Fitting a nanobody to an OmpR family response regulator

A tryptophan, set in a helix rich in small and nonpolar side chains, is the most distinctive residue of the site studied here. It belongs to the target, a DNA-binding response regulator of the OmpR family from the Rhizobium/Agrobacterium group, possibly represented by just one domain. The binder is a 112-residue nanobody. Every structure and every effect on binding described here comes from computation and an interface score, with nothing measured by experiment.

Target sequence: MRYQRSRVLKLPLAPTIVAIAKDSALLRSLAFALEAHGYLVKPFRSWKSAKDSTRGAFCVVLDDNLPAADKVAWLADREPGVGTVLLSEDDLELAGRDPGVIVLNKPLAGPDVVTALAILKARAT

Starting nanobody: EVQLVESGGGLVQAGGSLRLSCVASGITGGLNFVAWYRQPPGNERDWVATIYGGRLFYADSVKGRFTVSRDNAKNTLYLQMNSLEPEDTATYYCWDKDRNIWGQGTLVTVSS

Predicted complex (target, then binder):
């Protein structure tokens, strides 16, 4: 199927969030909340499985409760220009040193992730 | 030309300690994202430890026994290895992610 290049009205595309966590209940909660706010959520249980899906994504939501090897791989291979909301039990590891990362402390208040995504969107402009 | 040179490997008894060094030469801007890997005989290269900025990461198999550190004034990455086990026998390599260069390796043999 050919890519269409005619002059048509631009259809709005839901921005894609790649969500990464070992905890399936957390992934389901993120998907429910973010899809209610107009995001398309692609859930994954590891960085390795998510890596190729981050190209073209609006943002990554990463649970810090991943193995250290996964987090190191994420730091090494993350897609340039794609921001990350990091969900952490303890917050100071990345804060203030990486402008592409916003750290949110658990337990999360209801709108926290949506607010962080809005901040990352504003920084991208 | 940028080079990484590891040293400090050798033969040590189980329970012993070694300190590996990785000296970076020909660099500007320091070491920011650097790591130790190891390759056991007949096996693939495995991740050991990483420094990214001021944060330290360890493989589960070495956590609590190994300590990675960096001396920016000397452009040197260190690996302090304590409570060594025969399974730690490997050639140890340092890696600079930002420059995508590897050292030549230093052999560590842990005897039982």
């Amino acid at each position: 199927m050919r890519y269409q290049r005619s002059r048509v009205l631009k259809l709005p595309l839901a921005p894609t969030i790649v969500a990464i966590a070992k905890d399936s209940a957390l992934l389901r909660s993120l998907a429910f909340a973010l899809e209610a706010h107009g995001y398309l959520v692609k859930p994954f249980r590891s960085w390795k499985s998510a890596k190729d899906s981050t190209r073209g994504a609006f943002c990554v939501v990463l649970d810090d409760n991943l193995p250290a090897a996964d987090k190191v791989a994420w730091l090494a291979d993350r897609e340039p220009g794609v921001g990350t909301v990091l969900l952490s039990e303890d917050d100071l590891e990345l804060a203030g040193r990486d402008p592409g990362v916003i750290v949110l402390n658990k337990p999360l208040a209801g709108p926290d992730v949506v607010t962080a995504l809005a901040i990352l969107k504003a920084r991208a402009t | 030309e940028v080079q990484l040179v590891e040293s400090g490997g050798g033969l040590v008894q189980a329970g012993g300690s070694l300190r590996l060094s990785c000296v970076a030469s020909g660099i500007t801007g320091g070491l920011n994202f650097v790591a130790w890997y190891r390759q056991p005989p007949g096996n693939e290269r495995d991740w050991v430890a990483t420094i990214y900025g001021g944060r330290l990461f360890y493989a589960d198999s070495v956590k609590g026994r190994f300590t990675v550190s960096r001396d920016n004034a000397k452009n040197t990455l260190y690996l302090q290895m304590n409570s060594l086990e025969p399974e730690d026998t490997a050639t140890y390599y340092c890696w600079d992610k930002d420059r995508n260069i590897w050292g030549q390796g230093t052999l560590v043999t842990v005897s039982s």

Numbering runs sequentially along each chain rather than following an antibody scheme. At the start, binder Phe33, Trp47, Thr50, Tyr52, Phe57 and Lys97 lie along the target helix spanning Ala68 to Ala76. Each trial mutates the binder and is compared with the running best, which changes only when a variant beats it.

What does Tyr52Ile + Arg55Tyr do in the binder's CDR2 loop? Tyr52 rests on target Leu75, while Arg55 has no steady partner.

Result: a predicted loss, with no reliable placement on the target. Isoleucine may lack the reach of the tyrosine ring, but either mutation could be responsible.

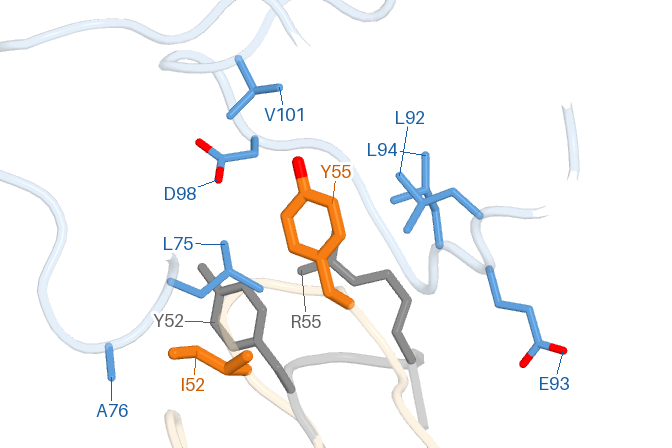
Tyr52Ile + Arg55Tyr near target Leu75, Leu94 and Asp98, with old side chains gray, new ones orange and target residues blue. Here and below, any dashes link polar atoms that lie close in one sampled model; the discussion ignores those that don't recur across predictions.

How does Tyr58Gln fare? This CDR2 tyrosine only grazes target Ala68.

Result: the variant is predicted to bind worse, and its position is uncertain. So faint a contact does not explain the loss.

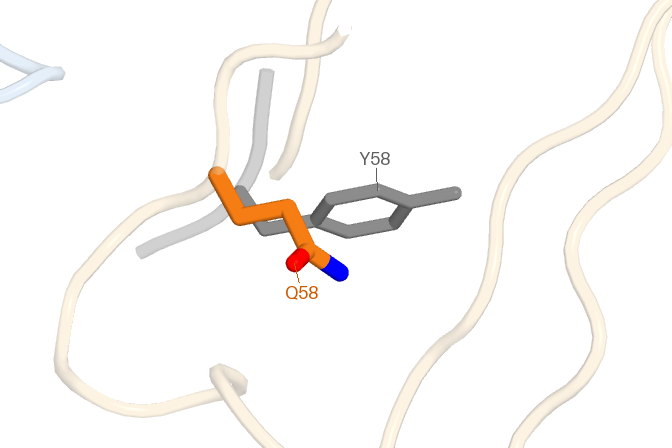
Tyr58Gln, with no target residue near enough to draw.

What follows from Arg55Lys + Lys97Tyr? Arg55 has no lasting contact, and Lys97, in CDR3, leans on target Ala76.

Result: a large predicted loss, without a dependable model of the complex. A rigid ring may fit poorly beside Ala76, though the change at 55 could matter as much.

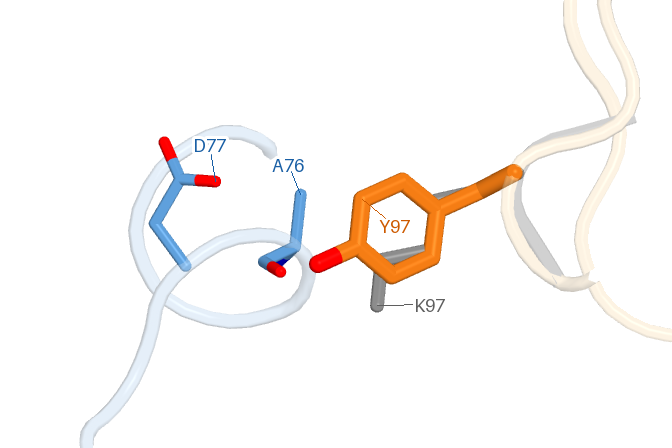
Lys97Tyr near target Ala76 and Asp77, with the variant overlaid on the earlier design's pose.

Where does Tyr52Phe + Arg55Trp lead? The tyrosine touching target Leu75 gives up its hydroxyl, and the unpartnered arginine becomes aromatic.

Result: the pair comes out far behind in the prediction and cannot be placed reliably. The lost hydroxyl, the lost charge and the added bulk are all possible causes.

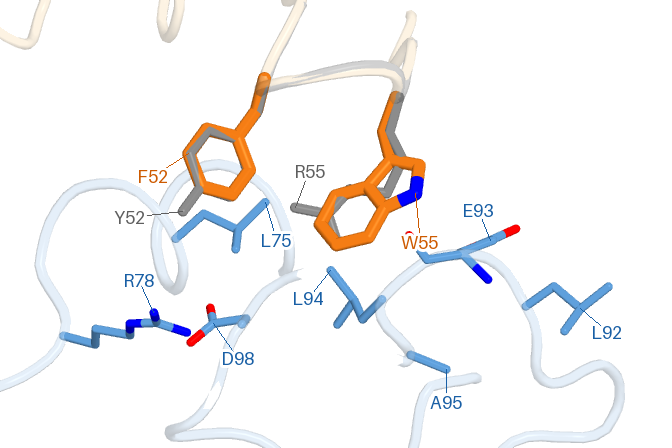
Tyr52Phe + Arg55Trp near target Leu75, Leu94 and Asp98, superimposed on the earlier design's pose.

What about Tyr52Val alone, a small branched side chain in place of the ring on target Leu75?

Result: this is a poorer predicted binder, with no settled pose. The loss belongs to position 52, which suggests that valine is too short to stand in for the ring.

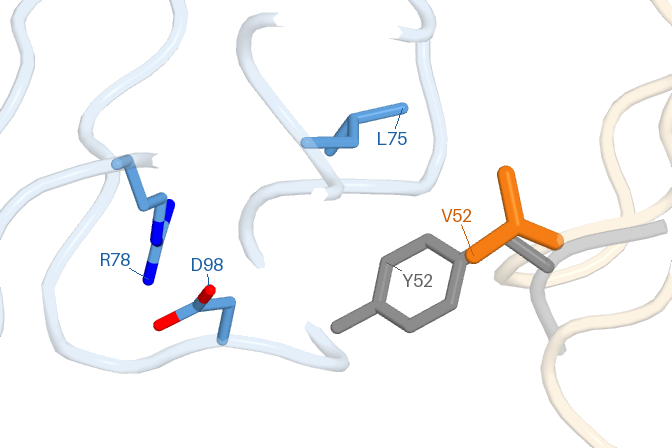
Tyr52Val near target Leu75, Arg78 and Asp98.

And Arg55Gly, which removes a side chain that has no steady hold on the target?

Result: it is far inferior by the score, and its placement is unclear. The starting contacts do not account for this. Glycine may loosen the loop, or the arginine's charge may matter.

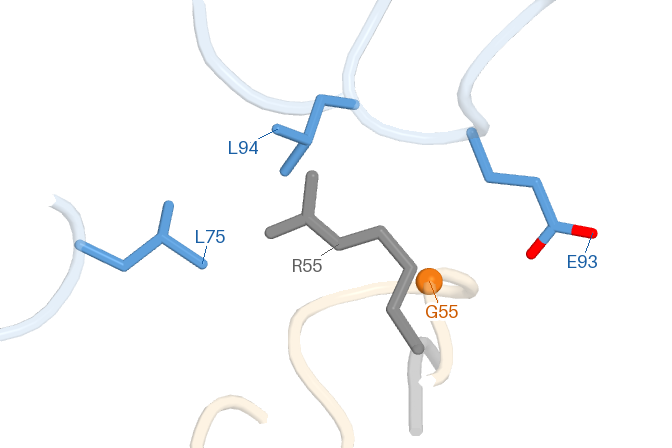
Arg55Gly near target Leu75, Glu93 and Leu94.

How does Phe33Tyr + Arg55Lys compare? Phe33, in CDR1, covers target Leu75 and Ala76, while Arg55 lacks a regular partner.

Result: the variant is predicted to bind much worse and yields no trustworthy pose. Both mutations are conservative, but a hydroxyl may be unwelcome on this nonpolar patch, and lysine lacks arginine's broad hydrogen-bonding tip.

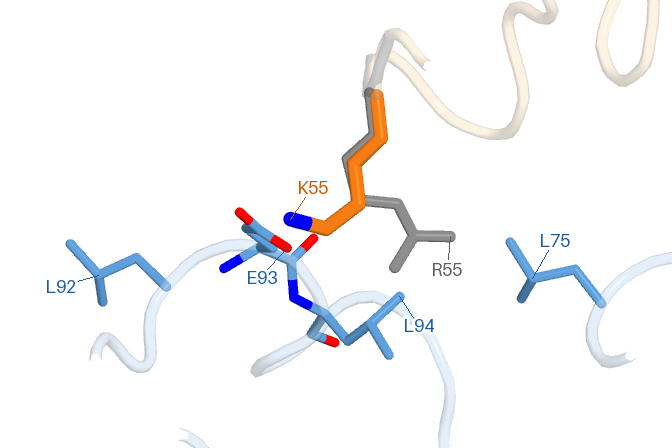
Arg55Lys near target Leu92, Glu93 and Leu94, with the variant laid over the earlier design's pose.

What happens with Tyr52His + Tyr58Glu? These tyrosines respectively lie on target Leu75 and brush target Ala68.

Result: a predicted loss, with the binding geometry unresolved. A smaller, more polar ring may suit Leu75 less well, but replacing Tyr58 has already proved costly by itself.

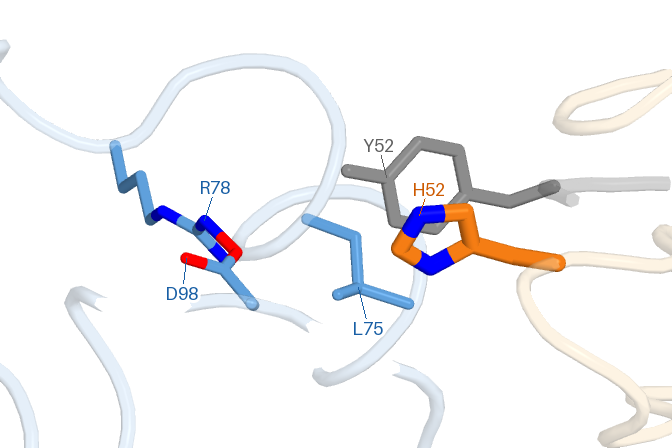
Tyr52His near target Leu75, Arg78 and Asp98.

What comes of Asn32Tyr + Tyr52Ile? Asn32, in CDR1, makes no consistent contact, and Tyr52 meets target Leu75.

Result: the pair comes out behind in the prediction, without a clear pose. The new CDR1 ring apparently does not make up for shortening residue 52, though its own effect is unknown.

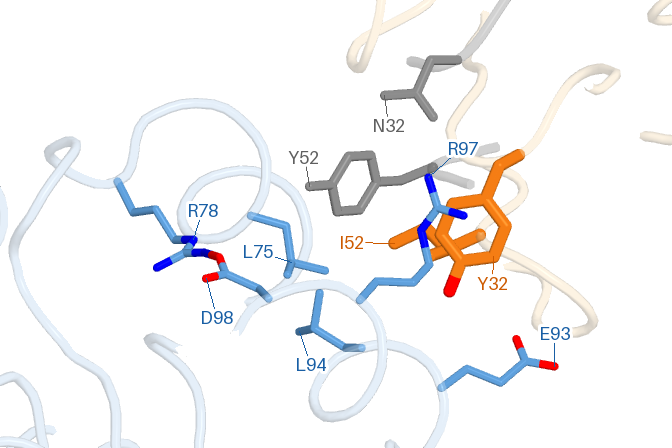
Asn32Tyr + Tyr52Ile near target Leu75, Leu94, Arg97 and Asp98.

What does Gly53Phe do, placing a ring on a CDR2 position with no steady target contact?

Result: a large predicted gain, and the variant becomes the running best. Phe53 lies against target Leu94, Arg97 and Asp98. Neighboring Tyr52 now also touches Leu94 and Asp98, hydrogen-bonding to the latter. The ring probably buries nonpolar surface beyond the original helix, and replacing a flexible glycine may steady the loop.

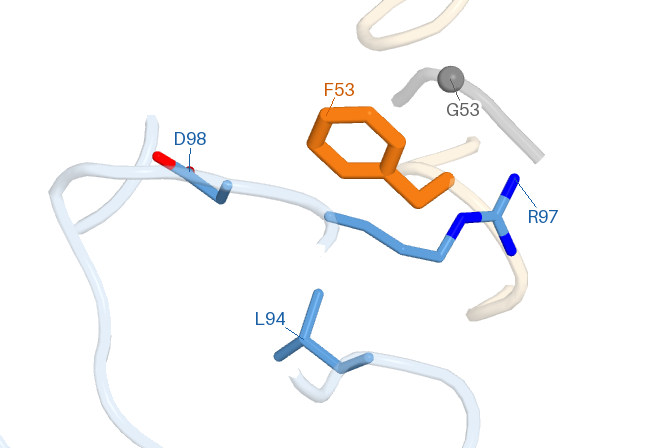
Gly53Phe with target Leu94, Arg97 and Asp98.

How does Tyr52Ile + Phe53Gly fare? It replaces the tyrosine on target Leu75, Leu94 and Asp98, and the phenylalanine on target Leu94, Arg97 and Asp98.

Result: a much poorer predicted binder, with no dependable placement. This is consistent with undoing the previous gain, and isoleucine's side chain cannot hydrogen-bond to Asp98.

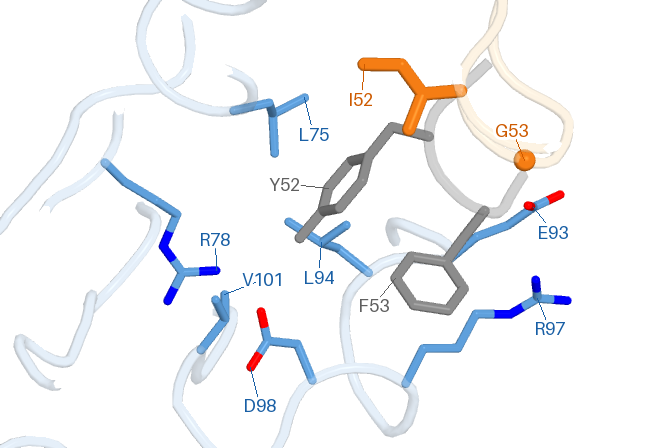
Tyr52Ile + Phe53Gly near target Leu75, Leu94, Arg97 and Asp98.

What about Thr50Val + Tyr52Trp? Thr50, in CDR2, sits on target Val72, and Tyr52 spans target Leu75, Leu94 and its hydrogen-bond partner Asp98.

Result: the pair is superior by the score and is carried forward. Val50 stays on Val72, with a methyl replacing a hydroxyl. Trp52 keeps the tyrosine's contacts, hydrogen bond included, and also reaches target Trp74 and the strand residues Leu86 and Val101. It plausibly fills a hydrophobic pocket while still offering a donor to Asp98, although the credit cannot be divided between the mutations.

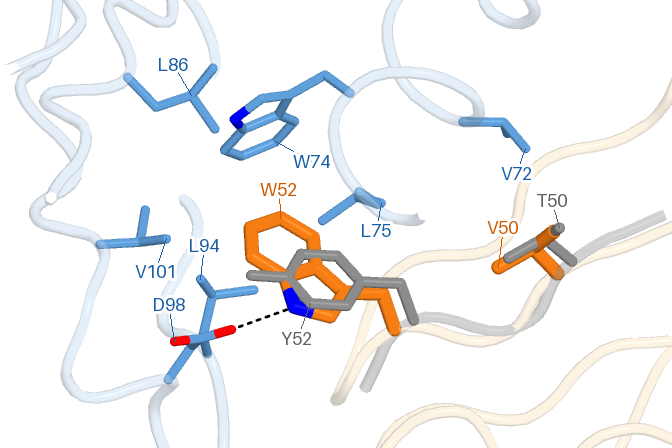
Thr50Val + Tyr52Trp with target Val72, Trp74, Leu75, Leu86, Leu94, Asp98 and Val101.

What follows from Phe33Thr + Phe53Pro? Phe33 now touches target Leu75, and Phe53 covers target Leu94, Arg97 and Asp98.

Result: predicted binding is about level, so the running best stands. Thr33 has no steady contact, and Pro53 retains only Arg97. Binder Trp52 trades packing on target Asp98 for Leu92, and binder Lys97 leaves target Ala76. Meanwhile, binder Asn32 hydrogen-bonds to the backbone of target Arg97, and binder Arg55 forms a salt bridge with target Asp90. These additions, perhaps with proline's stiffness, may offset the losses.

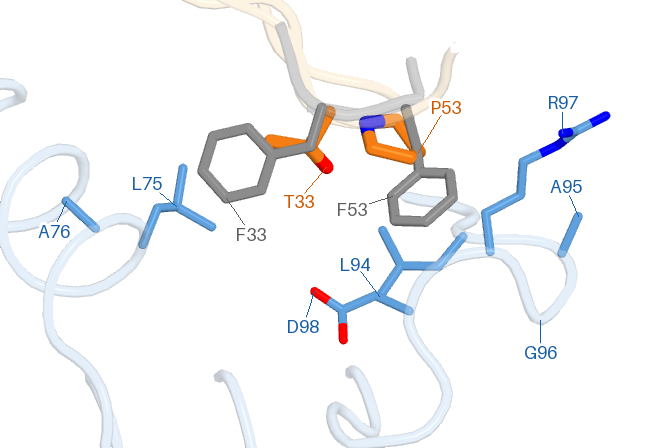
Phe33Thr + Phe53Pro near target Leu75, Leu94, Arg97 and Asp98.

Where does Phe33Asp + Phe57Ala lead? Phe33 contacts target Leu75, while Phe57, in CDR2, lies across target Lys71, Val72 and Leu75.

Result: the variant falls far behind in the prediction and has no reliable pose. Stripping both rings from the helix and putting a charge near Leu75 probably disrupts the hydrophobic contact.

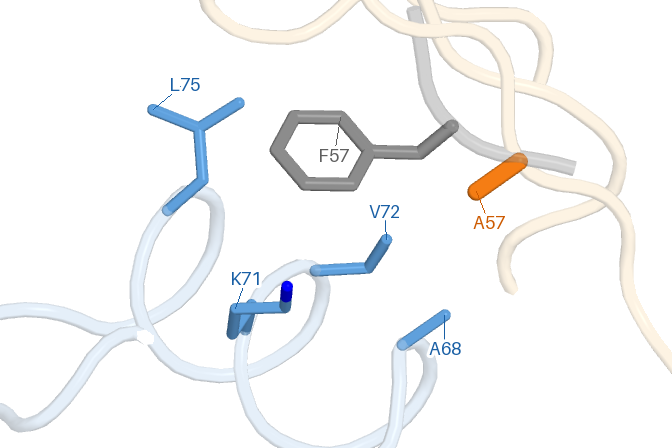
Phe57Ala near target Ala68, Lys71, Val72 and Leu75.

How does Phe33Ile + Trp52Phe compare? Phe33 rests on target Leu75, and Trp52 occupies the pocket by target Trp74, hydrogen-bonding to target Asp98.

Result: a large predicted loss, with the complex poorly defined. Phenylalanine is smaller than tryptophan and has no side-chain donor, making it the likelier cause, but Ile33 is not tested separately.

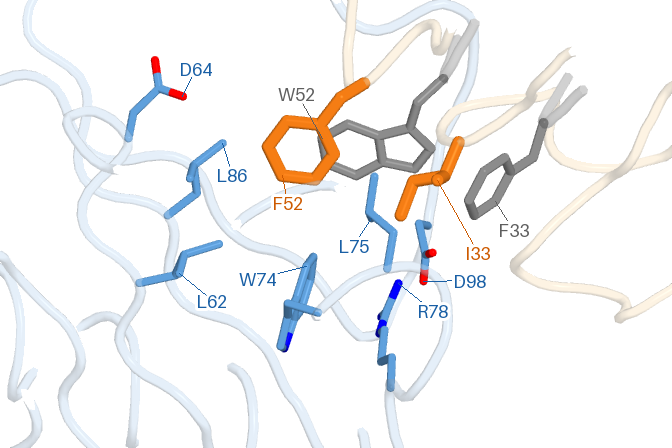
Phe33Ile + Trp52Phe near target Trp74, Leu75, Leu86 and Asp98.

What does Gly54Ala do at a CDR2 position that just skims target Leu94?

Result: essentially no predicted change, and the mutation is not kept. Ala54 only brushes target Glu93, so the methyl seems to find little to bury at this edge of the interface.

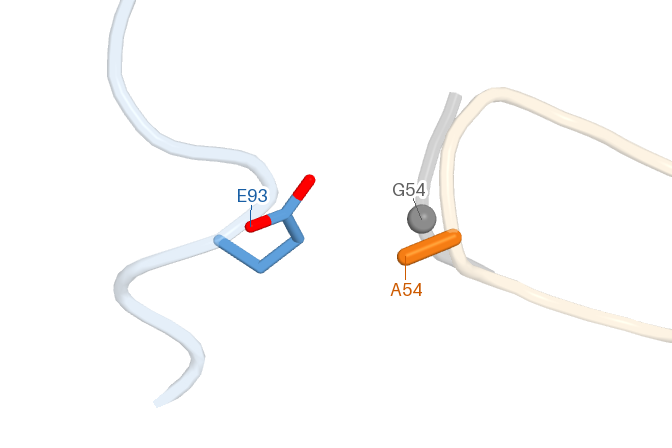
Gly54Ala beside target Glu93.

And Phe57Leu, an aliphatic replacement for the ring on target Lys71, Val72 and Leu75?

Result: it is inferior by the score. Leu57 keeps Lys71 and Val72 and picks up target Ala68, but loses Leu75. The broad ring probably covers this helix face better than leucine can.

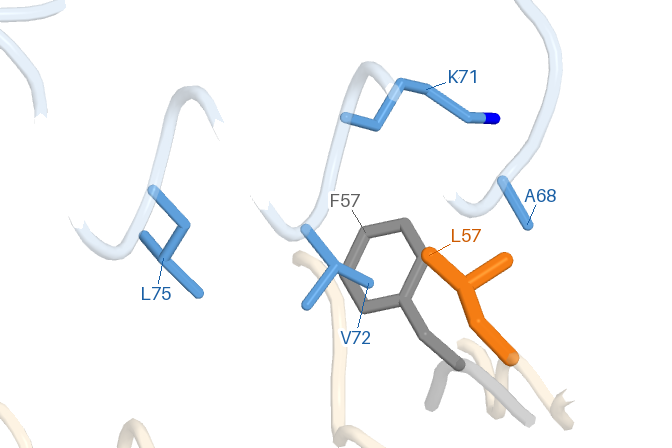
Phe57Leu with target Ala68, Lys71, Val72 and Leu75.

What comes of Phe33Arg + Arg55Leu? Phe33 touches target Leu75. In the running best, Arg55 forms a salt bridge with target Asp64 and lies on target Leu92, close to the like charge of target Lys71.

Result: the variant is predicted to bind far worse and cannot be positioned with confidence. Leucine cannot make the salt bridge, and arginine brings charge to a nonpolar contact; either could be to blame.

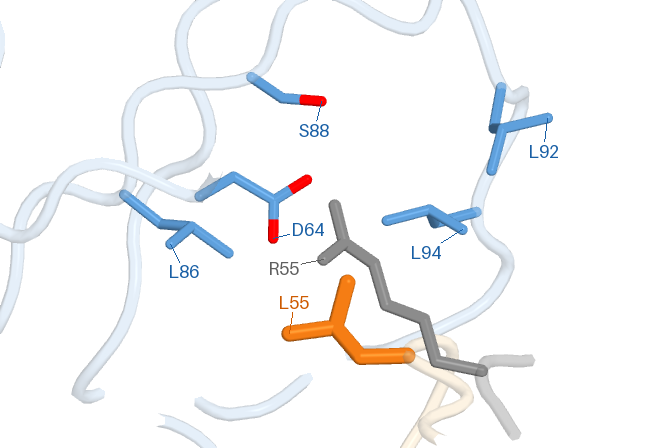
Arg55Leu near target Asp64, Leu86, Ser88, Leu92 and Leu94.

What happens with Phe33Leu + Gly54Asp? Phe33 sits against target Leu75, and Gly54 grazes target Leu94.

Result: the pair comes out ahead in the prediction and becomes the running best. Leu33 keeps the Leu75 contact, while Asp54 lightly touches target Arg97. Leucine may fit more comfortably, or aspartate may benefit from the nearby positive charge, but the contacts do not settle it.

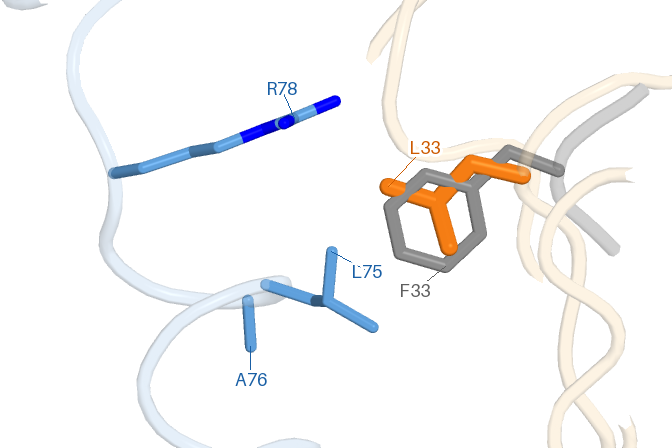
Phe33Leu near target Leu75, Ala76 and Arg78.

The overall best design carries Phe33Leu + Thr50Val + Tyr52Trp + Gly53Phe + Gly54Asp. It is a far better predicted binder than the start, with a confidently modelled interface.

Final nanobody: EVQLVESGGGLVQAGGSLRLSCVASGITGGLNLVAWYRQPPGNERDWVAVIWFDRLFYADSVKGRFTVSRDNAKNTLYLQMNSLEPEDTATYYCWDKDRNIWGQGTLVTVSS

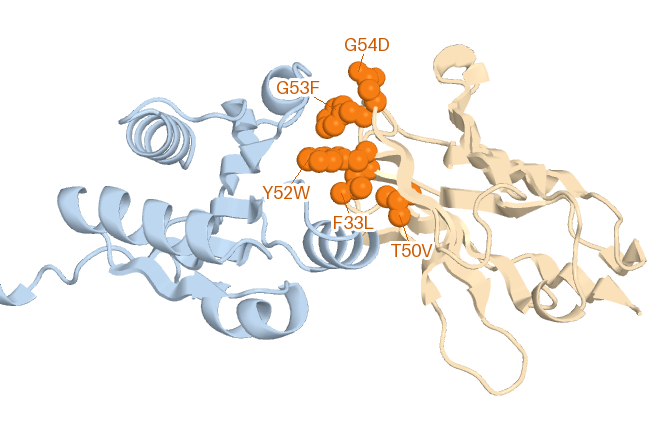
The whole final complex, with the target pale blue, the binder pale orange and side chains that differ from the start as orange spheres.

For this target, the predictions favor nonpolar cover along the helix from Ala68 to Ala76, joined to a hold on the region around Leu94 and Asp98. Binder Trp47, Val50, Leu33 and Phe57 cover the helix, with the ring at 57 preferred over leucine, while binder Trp95 and Lys97 meet target Ala76. Position 52 favors a large aromatic with a hydrogen-bond donor, able to reach target Trp74, Leu86 and Val101 while bonding to Asp98. Position 53 favors phenylalanine over glycine, although proline holds level when paired with Thr33. Arginine at 55 supplies a salt bridge to target Asp64, and position 54 accepts alanine or, alongside Leu33, aspartate.

The predictions argue against small or donor-free side chains at 52, glycine at 53, and replacing Arg55, Phe57 or Tyr58. Charge at 33 also looks unfavorable, though it appears only in combination with other mutations.